# Side-chain replacements in a nanobody against a gamma-glutamylcyclotransferase AIG2-like protein

The target was a gamma-glutamylcyclotransferase AIG2-like domain-containing protein from Flavobacteriia.

Target sequence: MEHLFVYGTLIPGQENDFVLKNIPGNWQKATTKGFFDAKGWHKTQGFPAVILDKNGETIHGYLFSSNEISKHWKKIDDFETIIYQRVLTTVFLENKTEILAYIYELNSSLAHGIQLQK

Starting nanobody, numbered sequentially along the chain: EVQLVESGGGLVQPGGSLTLSCAASGFSIRYLNVAWYRQAPGKKRELVAGITYRGSTKYMDSVKGRFTISRDNAKNSVYLQMNSLRAEDTAVYYCATAPPQSSSWGSGEGSAVLWGQGTLVTVSS

The two are predicted to dock like this:
């Protein structure tokens, strides 16, 4: 059983839900801690991007839990591209349970090295 | 090594044509949205044209009907065909990528995360 925290367009009914749609699993509401690295552009027009920080804001999303998702990590990683990196973090369920889940966080190598157009 | 390399810029007379190319190396553009931006001296960088990973296109009003963006995922490249060039099209042209979750092209540089070094286009008689 592996878990993926989803906070963007992979959520069922959102623009890119086809990525997870045919993987058997369960969805439930969840949160994590961090910041949207969209400093104005994510909230209205851009793409969902999170930098994890345990002292950050509450990030609302969904936990996808699956016994089959491990067979699909390459496909999901390919879709997310080099812009994101898949890492583990603590996710909080509505019943206050803490669970370790994967998340696609903004790739810090891009934030430090590649986006420098000054 | 991850990079975007623009090419095809140069000096052209008004009414002329150029084709710009943007080649990616070290990563695939298959699921990336790609756009061309330009920056004239003393001006802010502005979106010229964008193409989503699904193939949908968007153009700034001043270039509609004159410029065509296209992609070739097999060659890992994006192109900007520029026709009927005008002096006001003179600028450094940059290609840039955005994640597939970017559903709209904002003004300026907001959605783009990886940029090329640029190619100069000069339209002068």
């Amino acid at each position: 059983m592996e878990h993926l925290f989803v906070y963007g367009t992979l959520i069922p009914g959102q623009e890119n839900d086809f990525v997870l749609k045919n993987i058997p699993g369960n969805w439930q509401k969840a949160t994590t801690k961090g910041f949207f690295d969209a400093k104005g552009w994510h909230k209205t027009q851009g793409f969902p991007a999170v930098i994890l920080d345990k002292n950050g804001e509450t990030i609302h999303g969904y936990l996808f839990s699956s016994n089959e998702i491990s067979k699909h990590w390459k496909k999901i990683d390919d879709f997310e591209t080099i812009i994101y990196q898949r890492v583990l973090t603590t996710v909080f369920l509505e019943n206050k349970t803490e669970i370790l889940a994967y998340i696609y966080e903004l790739n810090s190598s891009l934030a430090h090295g590649i986006q420098l157009q000054k | 090594e991850v990079q975007l390399v623009e090419s095809g810029g140069g000096l052209v007379q008004p009414g002329g044509s150029l084709t710009l190319s943007c080649a990616a190396s070290g990563f695939s553009i298959r699921y990336l949205n790609v756009a061309w931006y330009r920056q004239a001296p003393g001006k802010k960088r502005e979106l010229v044209a964008g193409i989503t990973y699904r193939g949908s296109t968007k153009y700034m009003d001043s270039v509609k009907g004159r410029f065509t963006i296209s992609r070739d995922n097999a060659k890992n490249s994006v192109y900007l065909q520029m026709n009927s060039l005008r002096a006001e099209d003179t600028a450094v042209y940059y290609c840039a990528t955005a994640p597939p979750q970017s559903s709209s092209w904002g003004s300026g540089e907001g959605s783009a995360v990886l940029w090329g070094q640029g190619t100069l286009v000069t339209v002068s008689s």

All structures and binding changes described here were predicted by computation, not measured.

## Round 1: P99->I

The replacement P99->I, in the binder's CDR3, was predicted to diminish binding sharply. The proline had rested against target F47 and I83, whereas the variant could not be placed reliably on the target. Since isoleucine is also hydrophobic, the loss may reflect proline's compact ring or its restraint of the backbone. The starting design remained the incumbent, the best design so far.

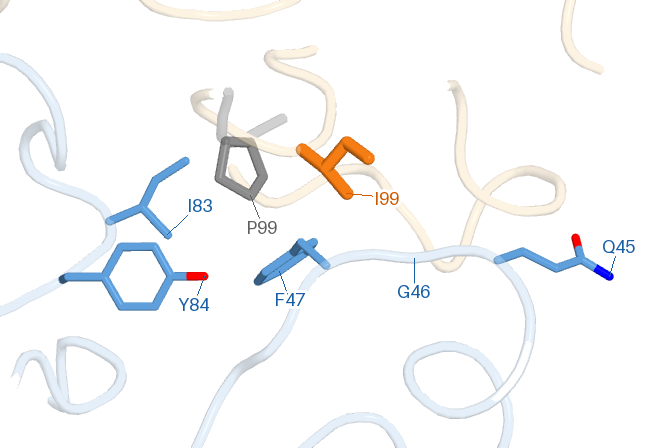
P99->I laid onto the earlier pose near target F47, I83 and Y84, with the old side chain gray, the new one orange and target residues blue. Only one of the repeated predictions is pictured each time, with dashes for its possible hydrogen bonds; the text follows the consensus of the predictions, so the two can differ.

## Round 2: K58->Y

K58->Y, in CDR2, was predicted to be harmless but brought no gain. Neither lysine nor tyrosine touched the target consistently, which probably explains why trading a charge for an aromatic ring mattered so little. The replacement was not kept.

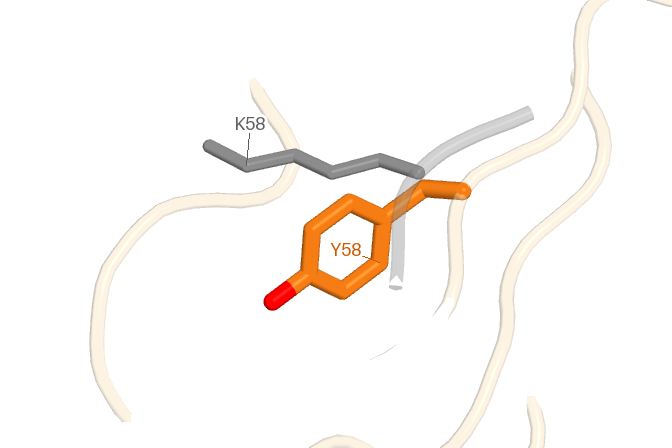
K58->Y, with no target residue close enough to be drawn.

## Round 3: L32->V

For L32->V, in CDR1, the predicted effect was negative. Leucine had lain against target T81 and I83, and with valine the binding arrangement became uncertain. The shorter, beta-branched side chain may have failed to reach this target loop. L32 was retained.

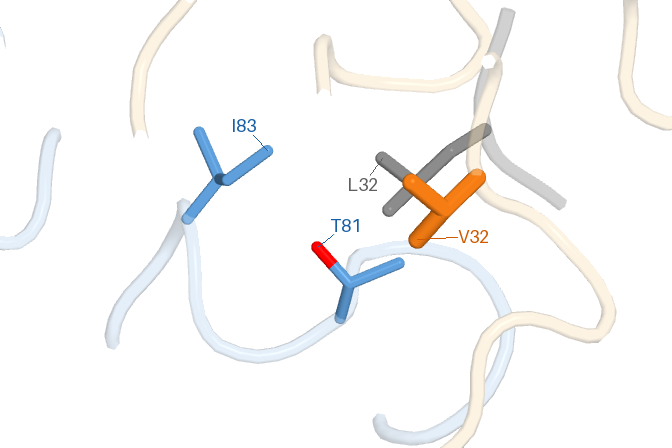
L32->V beside target T81 and I83.

## Round 4: Q101->H and S104->K

Together, the CDR3 replacements Q101->H and S104->K were predicted to boost binding greatly. Q101 had hydrogen-bonded to target E80 and packed against T9, P48 and Y84. Histidine preserved these interactions, added a hydrogen bond to target T9 and reached L10. Its ring can both donate and accept hydrogen bonds, which plausibly suits this partly polar pocket.

K104 leaned on target Q45, which serine had only grazed. The binder also shifted, and its P99 gained contact with target Y84. This round alone could not divide the credit, and the double variant became the incumbent.

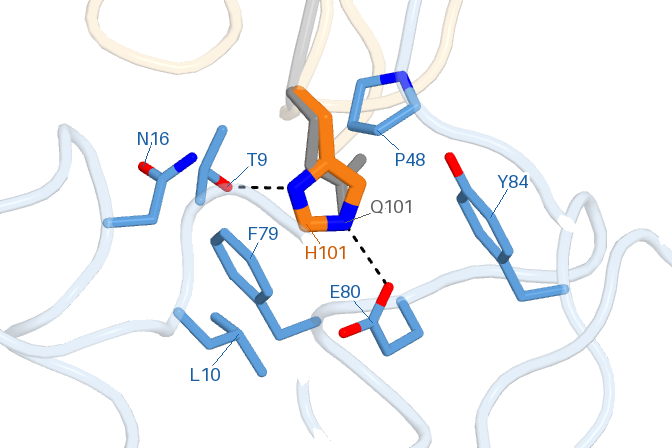
Q101->H among target T9, L10, P48, E80 and Y84.

## Round 5: R54->W and S102->G

Combining R54->W in CDR2 with S102->G in CDR3 left predicted binding essentially unchanged. Arginine had brushed target E15, N16 and F18, while tryptophan brushed only E15. Position 102 exchanged packing against target F47 for a backbone hydrogen bond to E15. The binder moved, and its H101 lost contact with target L10. Gains and losses may have cancelled, and neither replacement was carried forward.

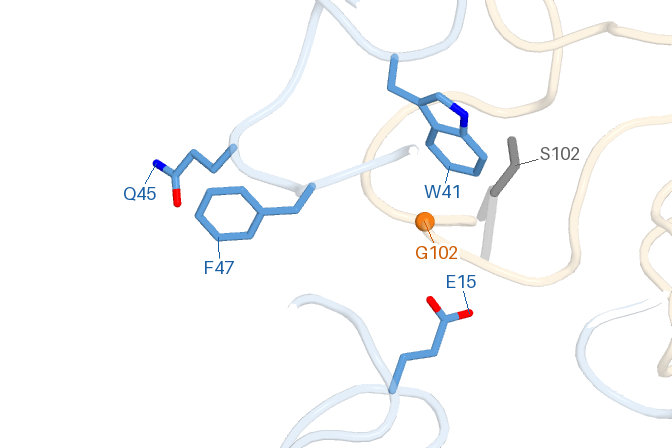
S102->G near target E15, W41, Q45 and F47.

## Round 6: G106->S

The predicted effect of G106->S, in CDR3, was neutral. Glycine had made no lasting contact, and serine only skimmed target T44. Elsewhere, binder L114 came to rest against target I82. These additions were apparently too marginal to matter, and the incumbent stood.

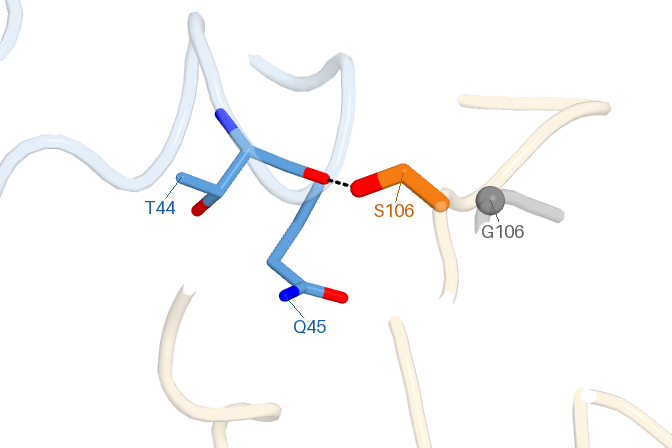
G106->S near target T44 and Q45.

## Round 7: S102->A

With S102->A in CDR3, the nanobody was predicted to bind better. Both serine and alanine sat against target F47, so no new partner explained the gain. A methyl group may suit that aromatic surface better than a hydroxyl, which is costly to remove from water. This variant became the incumbent.

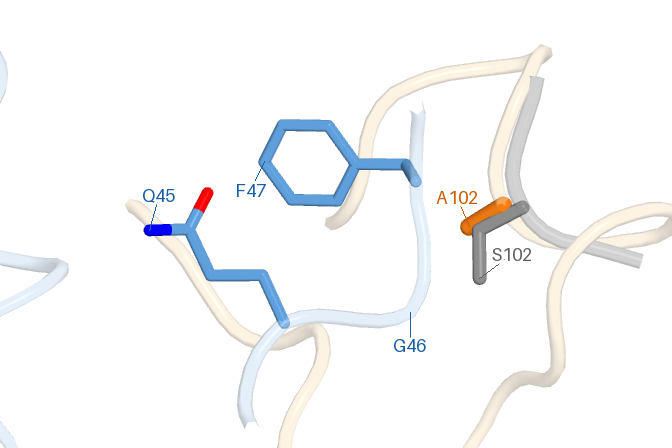
S102->A beside target Q45, G46 and F47.

## Round 8: P100->V and G110->S

The modelled interface deteriorated severely with P100->V and G110->S, both in CDR3. P100 had packed against target F79, and G110 had lightly touched target T44 and Q45. No dependable complex emerged for the variant. Proline and glycine both have unusual backbone preferences, so either replacement could have distorted the loop. Both were discarded.

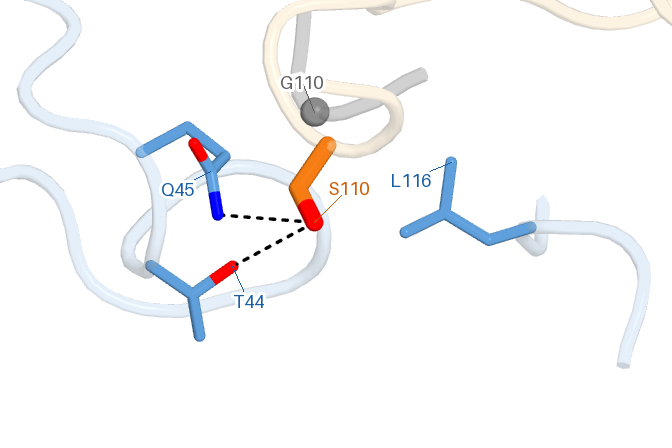
G110->S near target T44, Q45 and L116.

## Round 9: H101->Y and K104->H

The CDR3 pair H101->Y and K104->H was predicted to be very harmful. H101 had hydrogen-bonded to target T9 and E80, whereas K104 had no stable partner in this incumbent. The variant found no convincing position on the target. Tyrosine may have been too large for the histidine's pocket, although its effect was not isolated. The incumbent was retained.

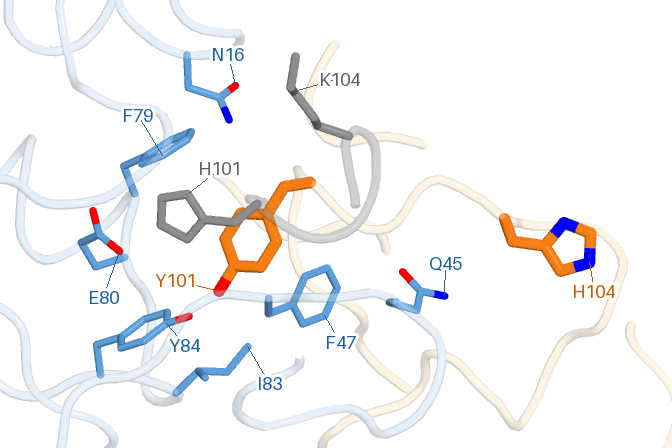
H101->Y and K104->H with nearby target residues, including Q45, F47, E80 and Y84.

## Round 10: Y53->F and S103->G

A variant carrying Y53->F in CDR2 and S103->G in CDR3 was predicted to bind worse. Phenylalanine kept the packing against target F79 but lost tyrosine's hydrogen bond to N16. Glycine gave up serine's hydrogen bond to target E15 and only grazed E15 and G46. Each replacement removed a hydroxyl, and either loss could have been responsible. Neither was kept.

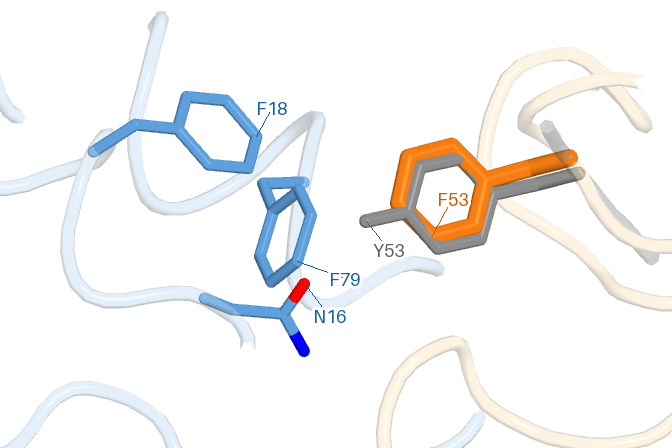
Y53->F beside target N16, F18 and F79.

## Round 11: K104->S

The reversion K104->S, in CDR3, was predicted to be harmless. Neither residue held a steady contact with the target in this background, suggesting that lysine had contributed little to the gain in round 4. As serine offered no advantage, the incumbent kept K104.

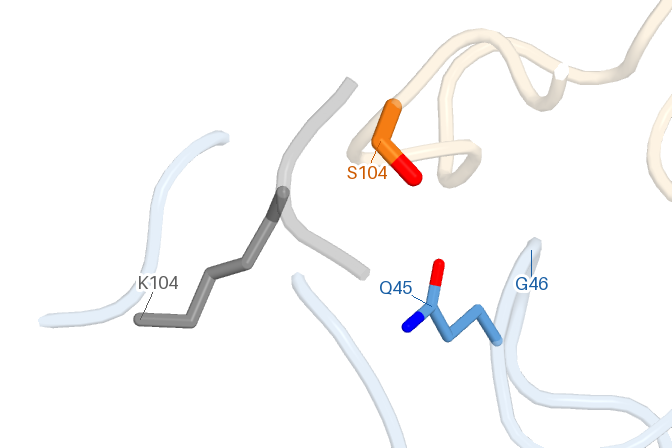
K104->S near target Q45 and G46, with the old binder laid onto the new pose.

## Round 12: H101->Q

The reversion H101->Q, in CDR3, had a strongly negative predicted effect. Glutamine still hydrogen-bonded to target E80 and lay against T9, P48 and Y84, but the hydrogen bond to T9 and the contact with L10 disappeared. Read alongside round 11, this pointed to histidine as the main source of the round 4 gain. H101 stayed.

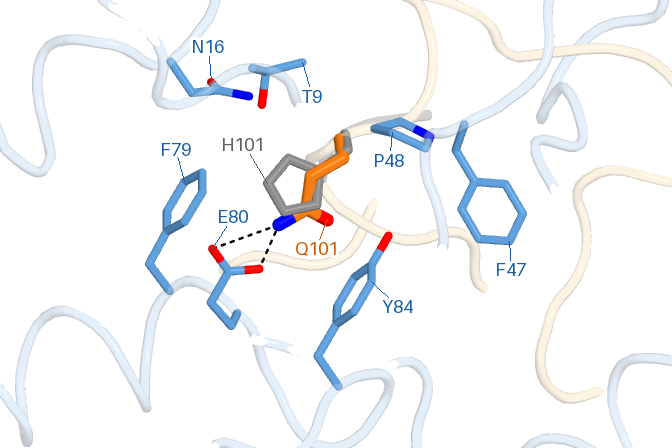
H101->Q among target T9, P48, E80 and Y84.

## Round 13: Y31->I and S103->R

Y31->I in CDR1, combined with S103->R in CDR3, was predicted to diminish binding greatly. Y31 had rested on target D78 and F79, and S103 had hydrogen-bonded to target E15. The variant's placement was too uncertain for new contacts to be assigned. Isoleucine may be a poor substitute for a broad aromatic ring, but this round could not separate the replacements. The pair was dropped.

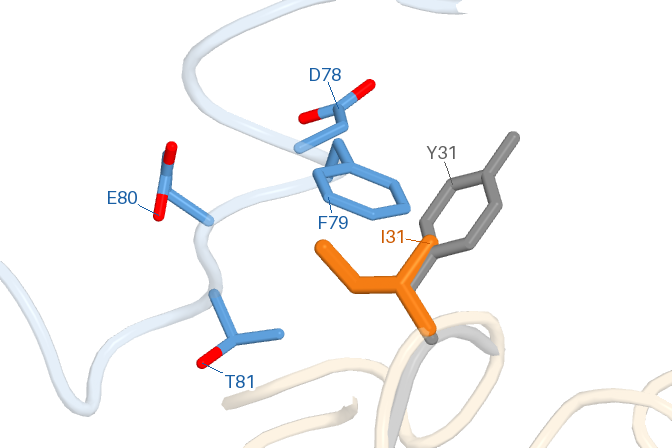
Y31->I laid onto the earlier pose near target D78, F79, E80 and T81.

## Round 14: F27->P

F27->P, in CDR1, was predicted to be harmful. Both residues packed against target I82, so the contacts did not explain the decline. Proline offers less surface and restricts the backbone, either of which might have mattered. The incumbent kept F27.

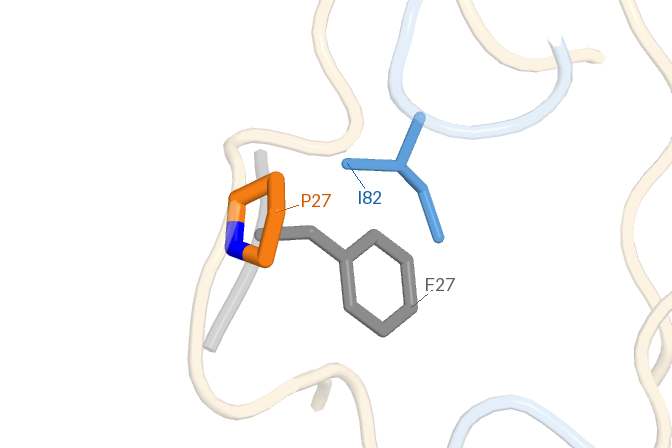
F27->P beside target I82.

## Round 15: W105->Q

Predicted binding stayed about level after W105->Q in CDR3. Tryptophan had made no persistent contact, and glutamine only just reached target Q45, while binder S111 gained packing against target F47. The large ring therefore seemed to contribute little to the interface. The replacement was not adopted.

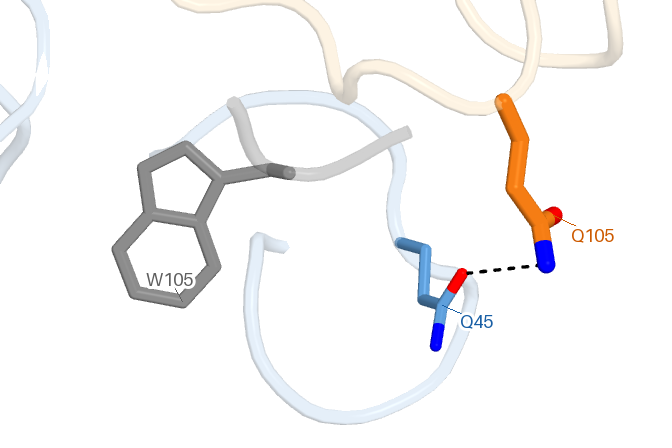
W105->Q near target Q45, with the old binder laid onto the new pose.

## Round 16: S103->R

The modelled interface improved when S103->R was made alone in CDR3. Serine's hydrogen bond to target E15 gave way to one from arginine to Q14, along with a backbone-to-backbone bond to Q45. The binder shifted, its K104 packed against target Q45, and the backbones of K104 and G106 hydrogen-bonded to that same residue. Binder H101 lost contact with target P48.

Arginine's long reach may have preserved a polar contact while letting the loop settle against target Q45. The result also implicated Y31->I in the round 13 loss. This variant became the incumbent.

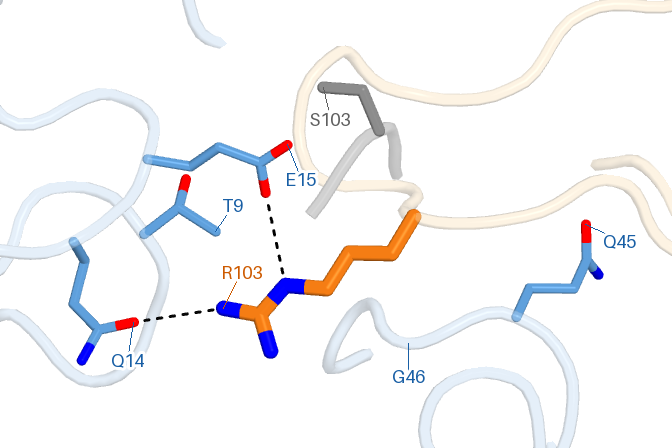
S103->R among target T9, Q14, E15, Q45 and G46.

## Round 17: F27->Y and L32->T

With F27->Y and L32->T in CDR1, the nanobody was predicted to bind worse. Tyrosine maintained phenylalanine's contact with target I82. Threonine, however, lost leucine's contact with target I83 and scarcely reached T81. As in round 3, a short, beta-branched residue seemed inadequate at position 32, though a cost from F27->Y could not be excluded. Neither replacement was kept.

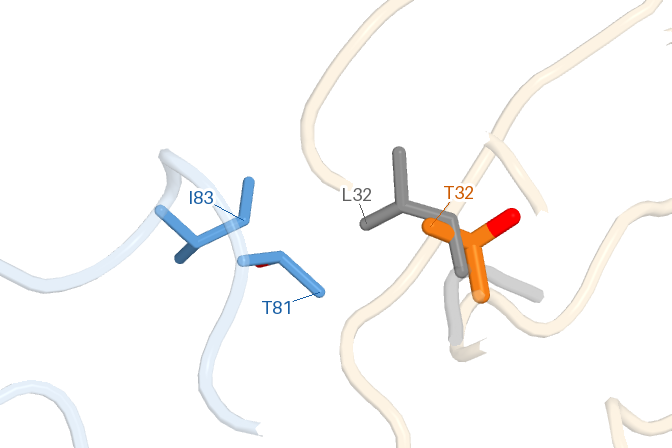
L32->T beside target T81 and I83.

## Round 18: H101->E

For H101->E, in CDR3, the predicted effect was strongly negative. Glutamate still touched target T9 and F47, but lost histidine's hydrogen bonds to T9 and E80 and its packing against L10, F79 and Y84. It also placed a negative charge near target E80, probably causing repulsion. Elsewhere, binder L114 lost contact with target L110. The incumbent was retained.

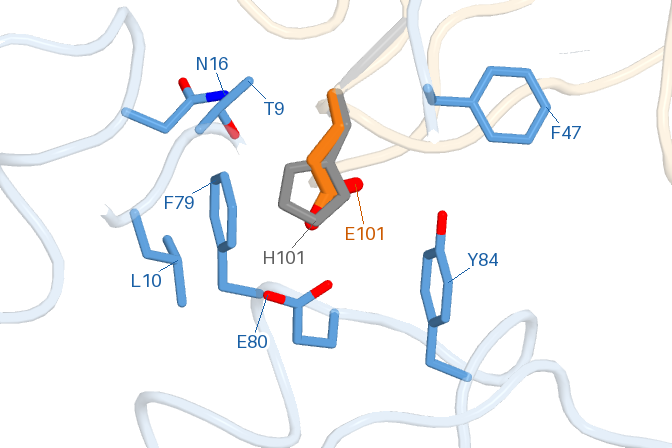
H101->E among target T9, L10, F47, F79, E80 and Y84.

## The design with Q101->H, S102->A, S103->R and S104->K

The best design overall was the round 16 variant, which carried these four adjacent CDR3 replacements. It was predicted to bind far better than the starting nanobody, and its interface was modelled with confidence.

Final sequence: EVQLVESGGGLVQPGGSLTLSCAASGFSIRYLNVAWYRQAPGKKRELVAGITYRGSTKYMDSVKGRFTISRDNAKNSVYLQMNSLRAEDTAVYYCATAPPHARKWGSGEGSAVLWGQGTLVTVSS

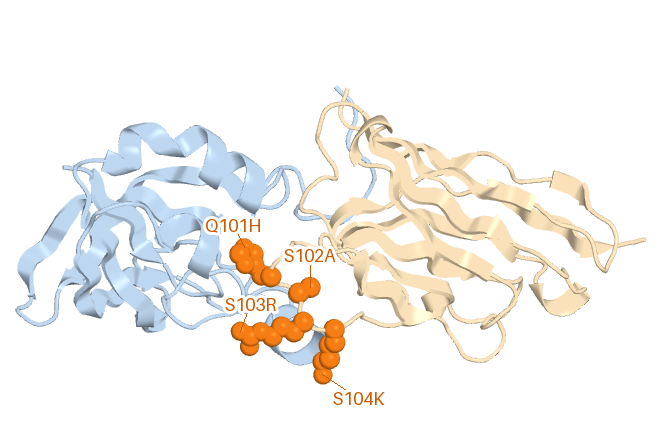
The whole final complex, with the target pale blue, the binder pale orange and side chains that differ from the start as orange spheres.

Above all, the predictions favored histidine at binder position 101, where it hydrogen-bonded to target T9 and E80 and packed among L10, F47, F79 and Y84. Next to it, they favored a small, nonpolar alanine at 102 against target F47, and a long, polar arginine at 103 that reached Q14 while the loop backbone bonded to Q45. Binder positions 58, 104, 105 and 106 tolerated the single replacements tried, although 104 and 106 were tested before they joined that backbone network.

Around this core, the predictions favored keeping the binder's aromatic and hydrophobic residues against the target stretch from D78 to Y84: F27 on I82, Y31 on D78 and F79, L32 on T81 and I83, P99 on I83 and Y84, and P100 and Y53 on F79. The evidence for P100, and for the hydrogen bond from Y53 to target N16, came only from paired replacements. The predictions argued against shortening L32, removing the aromatic rings of CDR1, replacing the CDR3 prolines, and filling position 101 with glutamine, an acidic residue or, less certainly, a bulky tyrosine.